Student: The target is a bacterial RidA family protein: MQRRHAVRWTTHALLALMVTAPPLRAQERPFVYVSNLTGTTAGGRALTTIGDQTAEALDRLGAALRQRGLEYRHVVTVNVFLKDARHFPDMNTVYRRYFQTDLPTRATAEVDLPDPDALIQVSAVAARGAKQVITPPNLAAPALPYSWGIKVGNTLFISGATSRSPDNYEPVLGDVPAQTRRVLGNVGLVLKAAGMDHKDLTSCHVYLDDPRRFAAMNQAYAEFVPAEDPPARATVRAGLMNAAFDVEIQCVAEASPNRKVVIGEGQQRSRAPLSPAISTGDRLYLSGMLSAGPDVAAQTKSTLDNLLGTLKAASMDFTNVVDTWVYVTDIRQWEAIKKVLDETLPAGRPEPTVIGTPLMGSNFLVEIQMVAER

The starting binder is: KFPFPPAEGVEDLEAYERLKNEFKELYDEYEERPLPGLDEEDYDDFDELFDEIMEVYVELKALNPNTPELHFQY

Co-folded model of the target and the binder:
């Protein structure tokens, strides 16, 4: 008996019994993750301008996608990391040459980068399935080169939302709670246009310009997310692309009847409005994890042990990890973290996204966030 | 609450017991304290408590390596 991956059911077929199987082949995973692309050199020549580095980083994205049988049109999310937010206009000029229709979602943050010569670093997610651009009727179209939302099957990717008016895309001033409410209100408009709501959120990245506003952000944030099963989350400091913005939130949602909170054995749960992990059945979204320890290597090791505990609670392990983000307080310590990752994680694992920025808590040196798939 | 390991084999038992008691007081306060509100001073007090917990924990772990791992999420 031969299985047919592209065939479901016909009106004249009844699949009452399937007998025997050749080996189950691993399905190609629905999303392809490409991380940590820079453009500091080309053909042995140093590239020193944001324009040249953006072009080279995005050319390398195209090359990485083609190696996986994909093209730019398959990209659903782009994460742009700038050394200096003042490069944002010139970066966008080049970026528009690569993404012109059915634009991916995007988030942009000012952070430190592992390559000291890098002005830009790019990570992206591409989908093998059909993209649906989400155009919320009550949310002004972006004046920047991104879509508010991209839906692939039951998964919605949402752009990094900032405190922008739904009526005209202009910045809306306010304190951190007011901006957080505006941001998550705008996220809600994208969710609604995709047939979802805040209860379908699975994971969010929160960029906060001032870490001292963490509690104020949480109070407003908790008004929107479900109290019993809030999405997975990581919150870090980052510079934002407009001086008016204090917060940016980039989320993923997934509609699933199998949604549940996953807690590893012996995990200490934060009282912040986040879950240790959200499972949707085939995918596990883990929150950013931090650990106590005397140095960055000890914190990394302990953090990986805790993440493995969460994975095991979902009947997974590190071989299921499809995306890893490493946040480093002092980017000069990345090589020590990388050494621990190389010793602990399986060979052939996806390249992590790595950025340097302050964390929520003065003694933390490293935070690690993962996504896993069966 | 925090699952303290047996102290058997700890070389500096007096320092260990002092740090253990200090950690317990700080950790119990942290768990009982309401999540910080919108006030910047409330956030600063919460963050200061957390920093004290981390500092004491590192010393406690150094004296007794069997001390459980301490993890956080934000």
């Amino acid at each position: 008996m031969q299985r047919r991956h592209a065939v479901r059911w016909t009106t004249h077929a009844l699949l009452a019994l399937m007998v025997t199987a050749p080996p189950l082949r691993a399905q190609e995973r629905p999303f392809v993750y490409v991380s940590n692309l820079t453009g500091t050199t080309a053909g042995g020549r140093a590239l020193t301008t944001i324009g040249d580095q953006t072009a080279e980083a995005l050319d390398r994205l195209g090359a990485a996608l083609r190696q996986r049988g994909l093209e730019y049109r398959h990209v659903v999310t782009v994460n742009v990391f700038l050394k200096d937010a003042r490069h944002f206009p010139d970066m966008n000029t080049v970026y528009r040459r690569y993404f012109q229709t059915d634009l991916p979602t995007r988030a942009t943050a000012e952070v430190d980068l592992p390559d000291p010569d890098a002005l830009i670093q790019v990570s992206a997610v591409a989908a093998r399935g059909a993209k649906q651009v989400i155009t919320p009727p009550n949310l002004a179209a972006p004046a920047l080169p991104y879509s508010w939302g991209i839906k692939v099957g039951n998964t919605l990717f949402i752009s990094g939302a900032t405190s922008r008016s739904p009526d005209n895309y202009e910045p809306v001033l306010g304190d951190v709670p007011a901006q957080t409410r505006r941001v998550l209100g705008n996220v809600g408009l994208v969710l609604k246009a995709a047939g979802m709501d805040h209860k379908d959120l699975t994971s969010c990245h929160v960029y906060l310009d001032d870490p001292r506003r963490f509690a104020a952000m949480n109070q407003a944030y908790a008004e929107f997310v479900p109290a019993e099963d809030p999405p997975a989350r990581a919150t870090v400091r980052a510079g934002l692309m407009n001086a008016a913005f204090d917060v940016e939130i980039q989320c993923v949602a997934e509609a699933s009847p199998n949604r549940k909170v996953v807690i590893g054995e012996g995990q200490q749960r934060s009282r912040a409005p986040l879950s240790p992990a959200i499972s949707t059945g085939d995918r596990l979204y883990l929150s950013g994890m931090l650990s106590a320890g005397p140095d960055v290597a000890a914190q990394t090791k302990s953090t990986l042990d805790n993440l493995l505990g969460t994975l095991k609670a979902a009947s997974m392990d590190f071989t299921n990890v499809v995306d890893t983000w490493v946040y480093v307080t002092d980017i000069r310590q990345w090589e020590a973290i990388k050494k621990v990752l190389d010793e602990t994680l399986p060979a052939g694992r996806p390249e992590p996204t790595v950025i340097g920025t302050p964390l929520m808590g003065s003694n933390f040196l490293v935070e690690i966030q993962m996504v896993a798939e069966r | 609450k925090f699952p303290f390991p047996p102290a058997e084999g700890v070389e500096d038992l007096e320092a260990y017991e002092r740090l253990k008691n200090e950690f317990k007081e700080l950790y119990d306060e942290y768990e009982e304290r309401p999540l910080p509100g919108l006030d910047e001073e409330d956030y600063d007090d919460f963050d200061e408590l957390f920093d004290e917990i981390m500092e004491v924990y590192v010393e406690l772990k150094a004296l007794n390596p069997n001390t459980p791992e301490l993890h956080f999420q934000y």

Tutor: All structures and outcomes here come from prediction, not measurement.

Student: How does a binder variant with arginine 33 to glutamate, tyrosine 43 to methionine and aspartate 47 to histidine stack up against the start?

Tutor: Roughly level in predicted binding, so the start remains the parent, the design we build on. Tyr43 touches the target's Pro211, Arg212, Phe214 and Ala215, whereas Met43 keeps only Arg212. Position 33 retains its backbone hydrogen bond to target Arg271, and position 47 still just grazes Ser362. The contacts don't explain why the losses are tolerated.

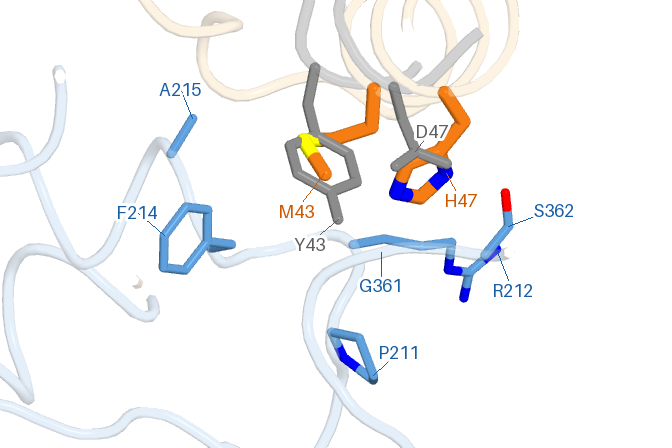
Tyrosine 43 to methionine and aspartate 47 to histidine, old side chains gray and new orange, with target residues including Arg212 and Ser362 in blue. Dashes in these pictures mark polar contacts in a single prediction; some don't hold up in repeat predictions, and the text doesn't count them.

Student: Is binding preserved with methionine 54 to asparagine?

Tutor: Preserved and improved, by prediction, making this the parent. In the binder's second helix, Met54 rests against target Ala292, Asn363 and Phe364. Asn54 instead hydrogen-bonds to the Gly293 backbone, suggesting that this target loop suits a small polar partner.

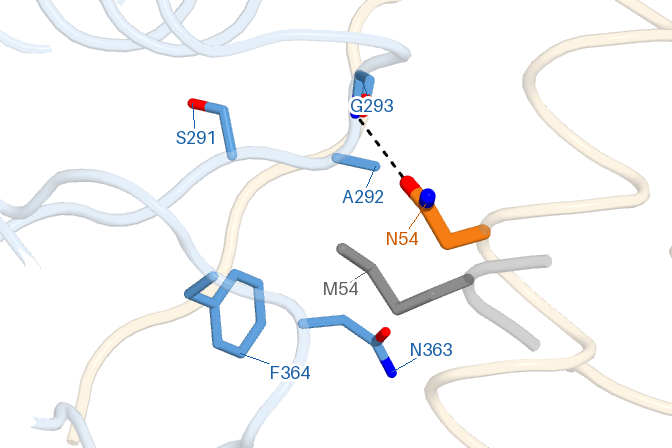
Methionine 54 to asparagine, near target Ala292, Gly293 and Phe364.

Student: For tighter binding, is it worth synthesizing tyrosine 30 to glutamate with proline 34 to glycine and phenylalanine 46 to tryptophan?

Tutor: Likely so, the predictions say, and all three carry forward. In the first helix, Glu30 swaps a backbone hydrogen bond to target Arg271 for a salt bridge. Trp46 reaches target Gly361, where Phe46 had no lasting contact, and position 34 still only brushes Arg271. Charge pairing and a larger ring may both help, but their effects can't be separated.

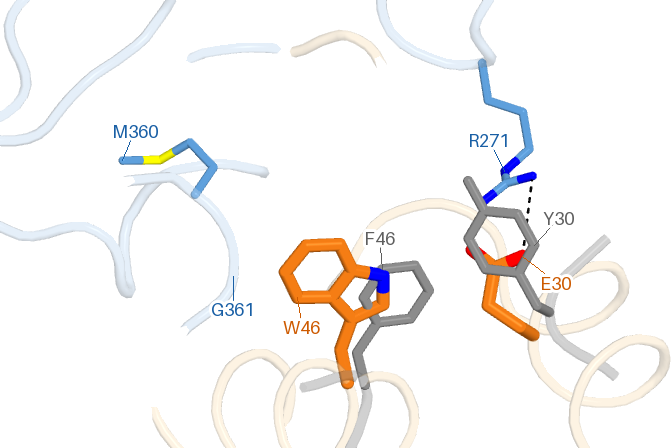
Tyrosine 30 to glutamate and phenylalanine 46 to tryptophan, with target Arg271, Met360 and Gly361.

Student: How does asparagine 54 to leucine compare with the parent?

Tutor: It falls behind in modelled binding, so Asn54 stays. Leucine lies against target Ala292 and Phe364, but its side chain cannot hydrogen-bond to Gly293. As with methionine, nonpolar contact seems a poor substitute for that bond.

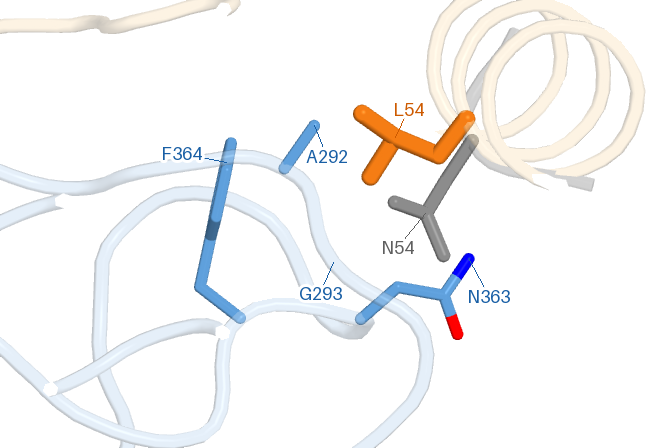
Asparagine 54 to leucine, beside target Ala292, Gly293 and Phe364.

Student: Does binding survive leucine 38 to lysine?

Tutor: Yes, it's predicted to be essentially preserved, and the parent stands. In the loop between the binder's helices, Leu38 contacts target Ala216, while Lys38 merely skims Arg212 and Ala215. A new backbone hydrogen bond between binder Pro36 and target Ala215 may compensate.

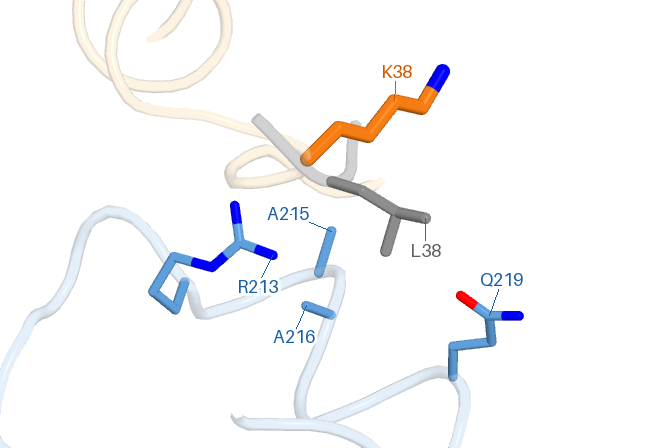
Leucine 38 to lysine, near target Ala215 and Ala216.

Student: Is a variant with proline 36 to glutamine and tyrosine 43 to serine worth making?

Tutor: No, it's expected to bind far worse, and neither is kept. Pro36 sits against target Phe214 and Ala215, while Tyr43 covers Pro211, Arg212 and Phe214 and hydrogen-bonds to the Gly361 backbone. Neither replacement holds a stable contact, so removing both rings probably leaves this patch uncovered.

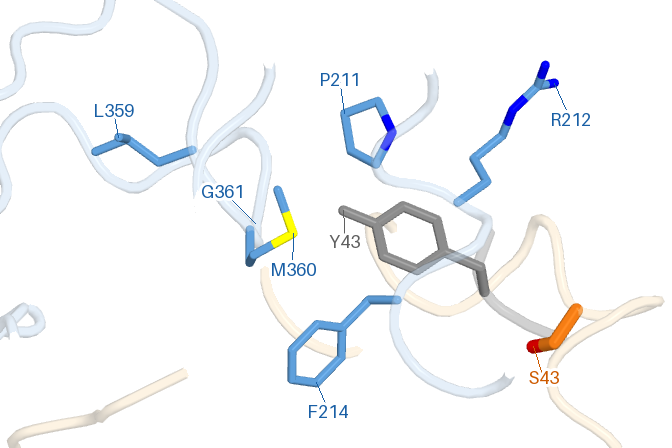
Tyrosine 43 to serine, with target Pro211, Arg212, Phe214 and Gly361.

Student: Where does tyrosine 43 to methionine rank on its own?

Tutor: Behind the parent in predicted binding, so Tyr43 stays. Methionine reaches target Arg212 and Phe214 but loses Pro211 and the Gly361 hydrogen bond. The starting design lacks that bond, which may be why the same replacement is tolerated there, though its companions could also mask a cost.

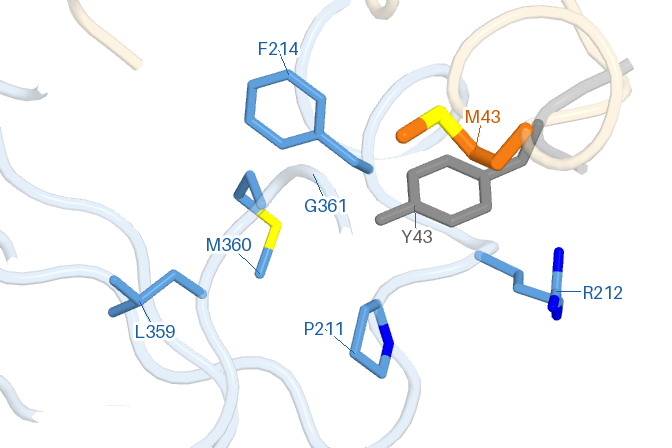
Tyrosine 43 to methionine, with target Pro211, Phe214 and Gly361.

Student: Is binding maintained with glutamine 73 to histidine?

Tutor: No, computed binding is reduced, and we keep Gln73. In the binder's tail, both residues touch target Leu274, Pro276 and Met289, but His73 loses the backbone hydrogen bond to Ser270. Perhaps the stiffer ring shifts the main chain.

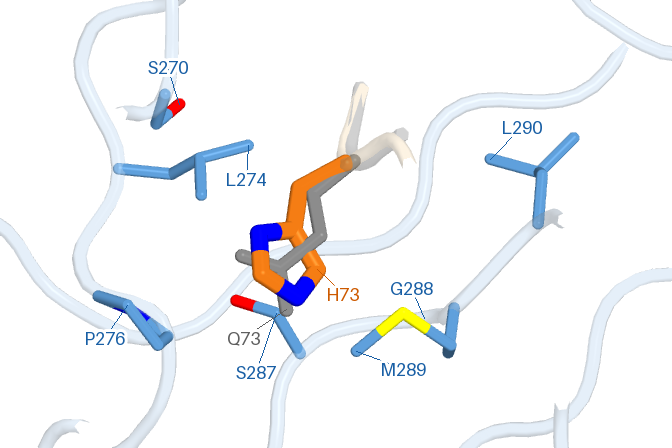
Glutamine 73 to histidine, among target Ser270, Leu274, Pro276 and Met289.

Student: Would histidine 71 to asparagine merit synthesis for tighter binding?

Tutor: Probably not; predicted binding looks unchanged, so His71 remains. Asparagine keeps this tail position's hydrogen bonds to target Ser291 and Asn306 and adds one to Ser302. Either polar side chain apparently serves.

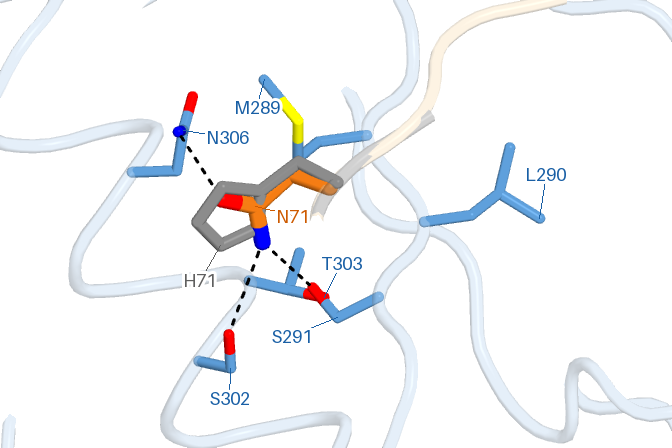
Histidine 71 to asparagine, near target Ser291, Ser302 and Asn306.

Student: How do tryptophan 46 to threonine, aspartate 47 to histidine and aspartate 51 to threonine fare together?

Tutor: Far behind the parent in the predictions, so all are dropped. Thr46 loses target Gly361, and His47 touches Ser362 without aspartate's hydrogen bonds. Thr51 gains bonds to target Ser362 and Asn363, but binder Tyr43 loses its bond to Gly361. The second helix seems to fit this target loop less well, though no single replacement can be blamed.

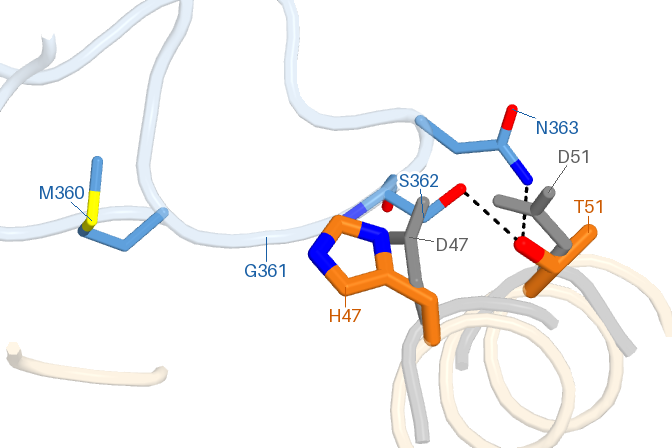
Aspartate 47 to histidine and aspartate 51 to threonine, facing target Gly361, Ser362 and Asn363.

Student: Does binding hold up with phenylalanine 50 to leucine?

Tutor: It holds and improves, as modelled, and this becomes the parent. Both side chains meet target Phe364, while binder Trp46 gains contact with target Met360. The smaller leucine may let the second helix settle, although that Trp46 contact also appears in variants that stay level.

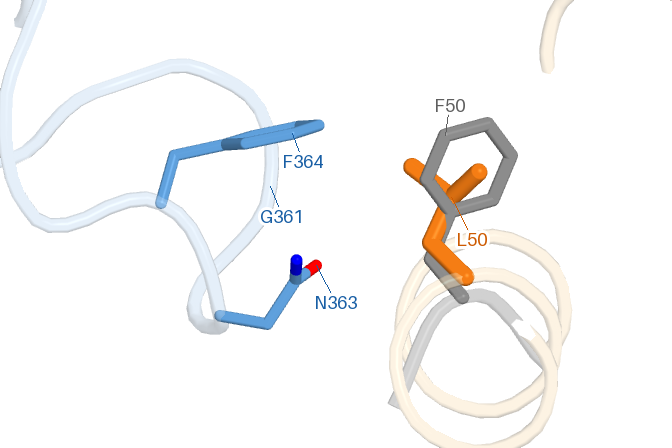
Phenylalanine 50 to leucine, beside target Phe364.

Student: Is aspartate 39 to serine with glutamate 40 to alanine worth synthesizing?

Tutor: Likely yes; predicted binding improves, and both carry forward. At the start of the second helix, Glu40 lies near the target's negative Asp210. Ala40 removes that like-charge pairing while still touching Arg212. Ser39 grazes target Arg212 and Arg213, where Asp39 had no regular partner. Reduced repulsion is plausible, but neither replacement is tested alone.

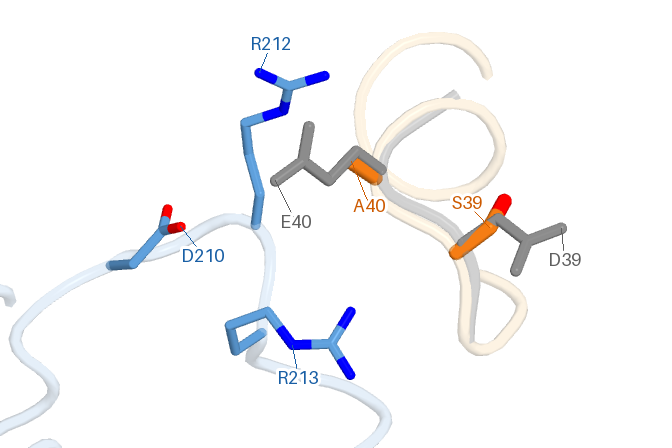
Aspartate 39 to serine and glutamate 40 to alanine, near target Asp210, Arg212 and Arg213.

Student: How does glycine 37 to phenylalanine with leucine 38 to threonine stack up?

Tutor: Behind in expected binding, so the parent stays. Phe37 gains contact with target Ala215, but Thr38 gives up leucine's packing against Ala215 and Gln219 and its backbone hydrogen bond to Arg213. Since lysine is tolerated at position 38 in an earlier parent, losing glycine's flexibility may also matter.

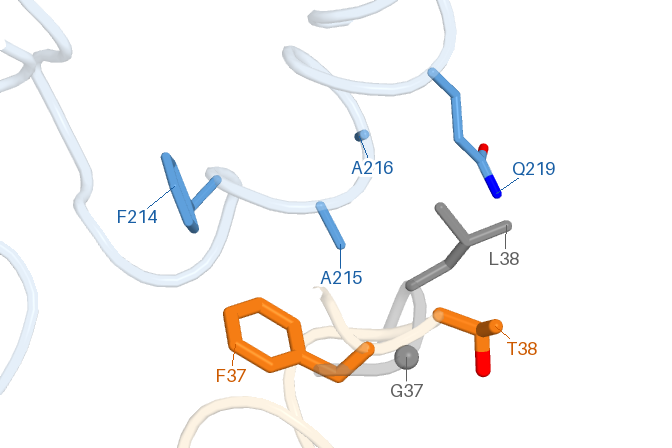
Glycine 37 to phenylalanine and leucine 38 to threonine, near target Ala215 and Gln219.

Student: Which design is best overall?

Tutor: The current parent, carrying Glu30, Gly34, Ser39, Ala40, Trp46, Leu50 and Asn54. It ranks far above the start, with a confidently predicted interface: KFPFPPAEGVEDLEAYERLKNEFKELYDEEEERGLPGLSAEDYDDWDELLDEINEVYVELKALNPNTPELHFQY

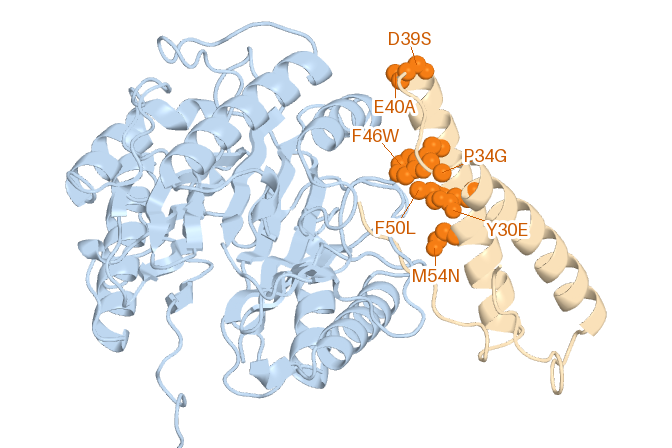
The final complex, target pale blue and binder pale orange, with side chains that differ from the start as orange spheres.

Student: What does this target want from a binder?

Tutor: The predictions favor a second helix with tyrosine at 43, bridging target Phe214 and Gly361, leucine at 50 against Phe364, and asparagine at 54 bonding to Gly293. The binder's tail adds backbone pairing from Leu70 and Phe72 to target Ala292 and Leu290, plus Tyr74 against a hydrophobic patch. Glutamine is preferred at 73, while 71 accepts histidine or asparagine.

On evidence from grouped replacements, they also favor binder Glu30 opposite target Arg271, Pro36 against Phe214, and Trp46 and Asp47 along the target's Met360 to Ser362 loop. They disfavor methionine or leucine at 54, histidine at 73, stripping the rings from 36 and 43 together and, tentatively, negative charge near target Asp210.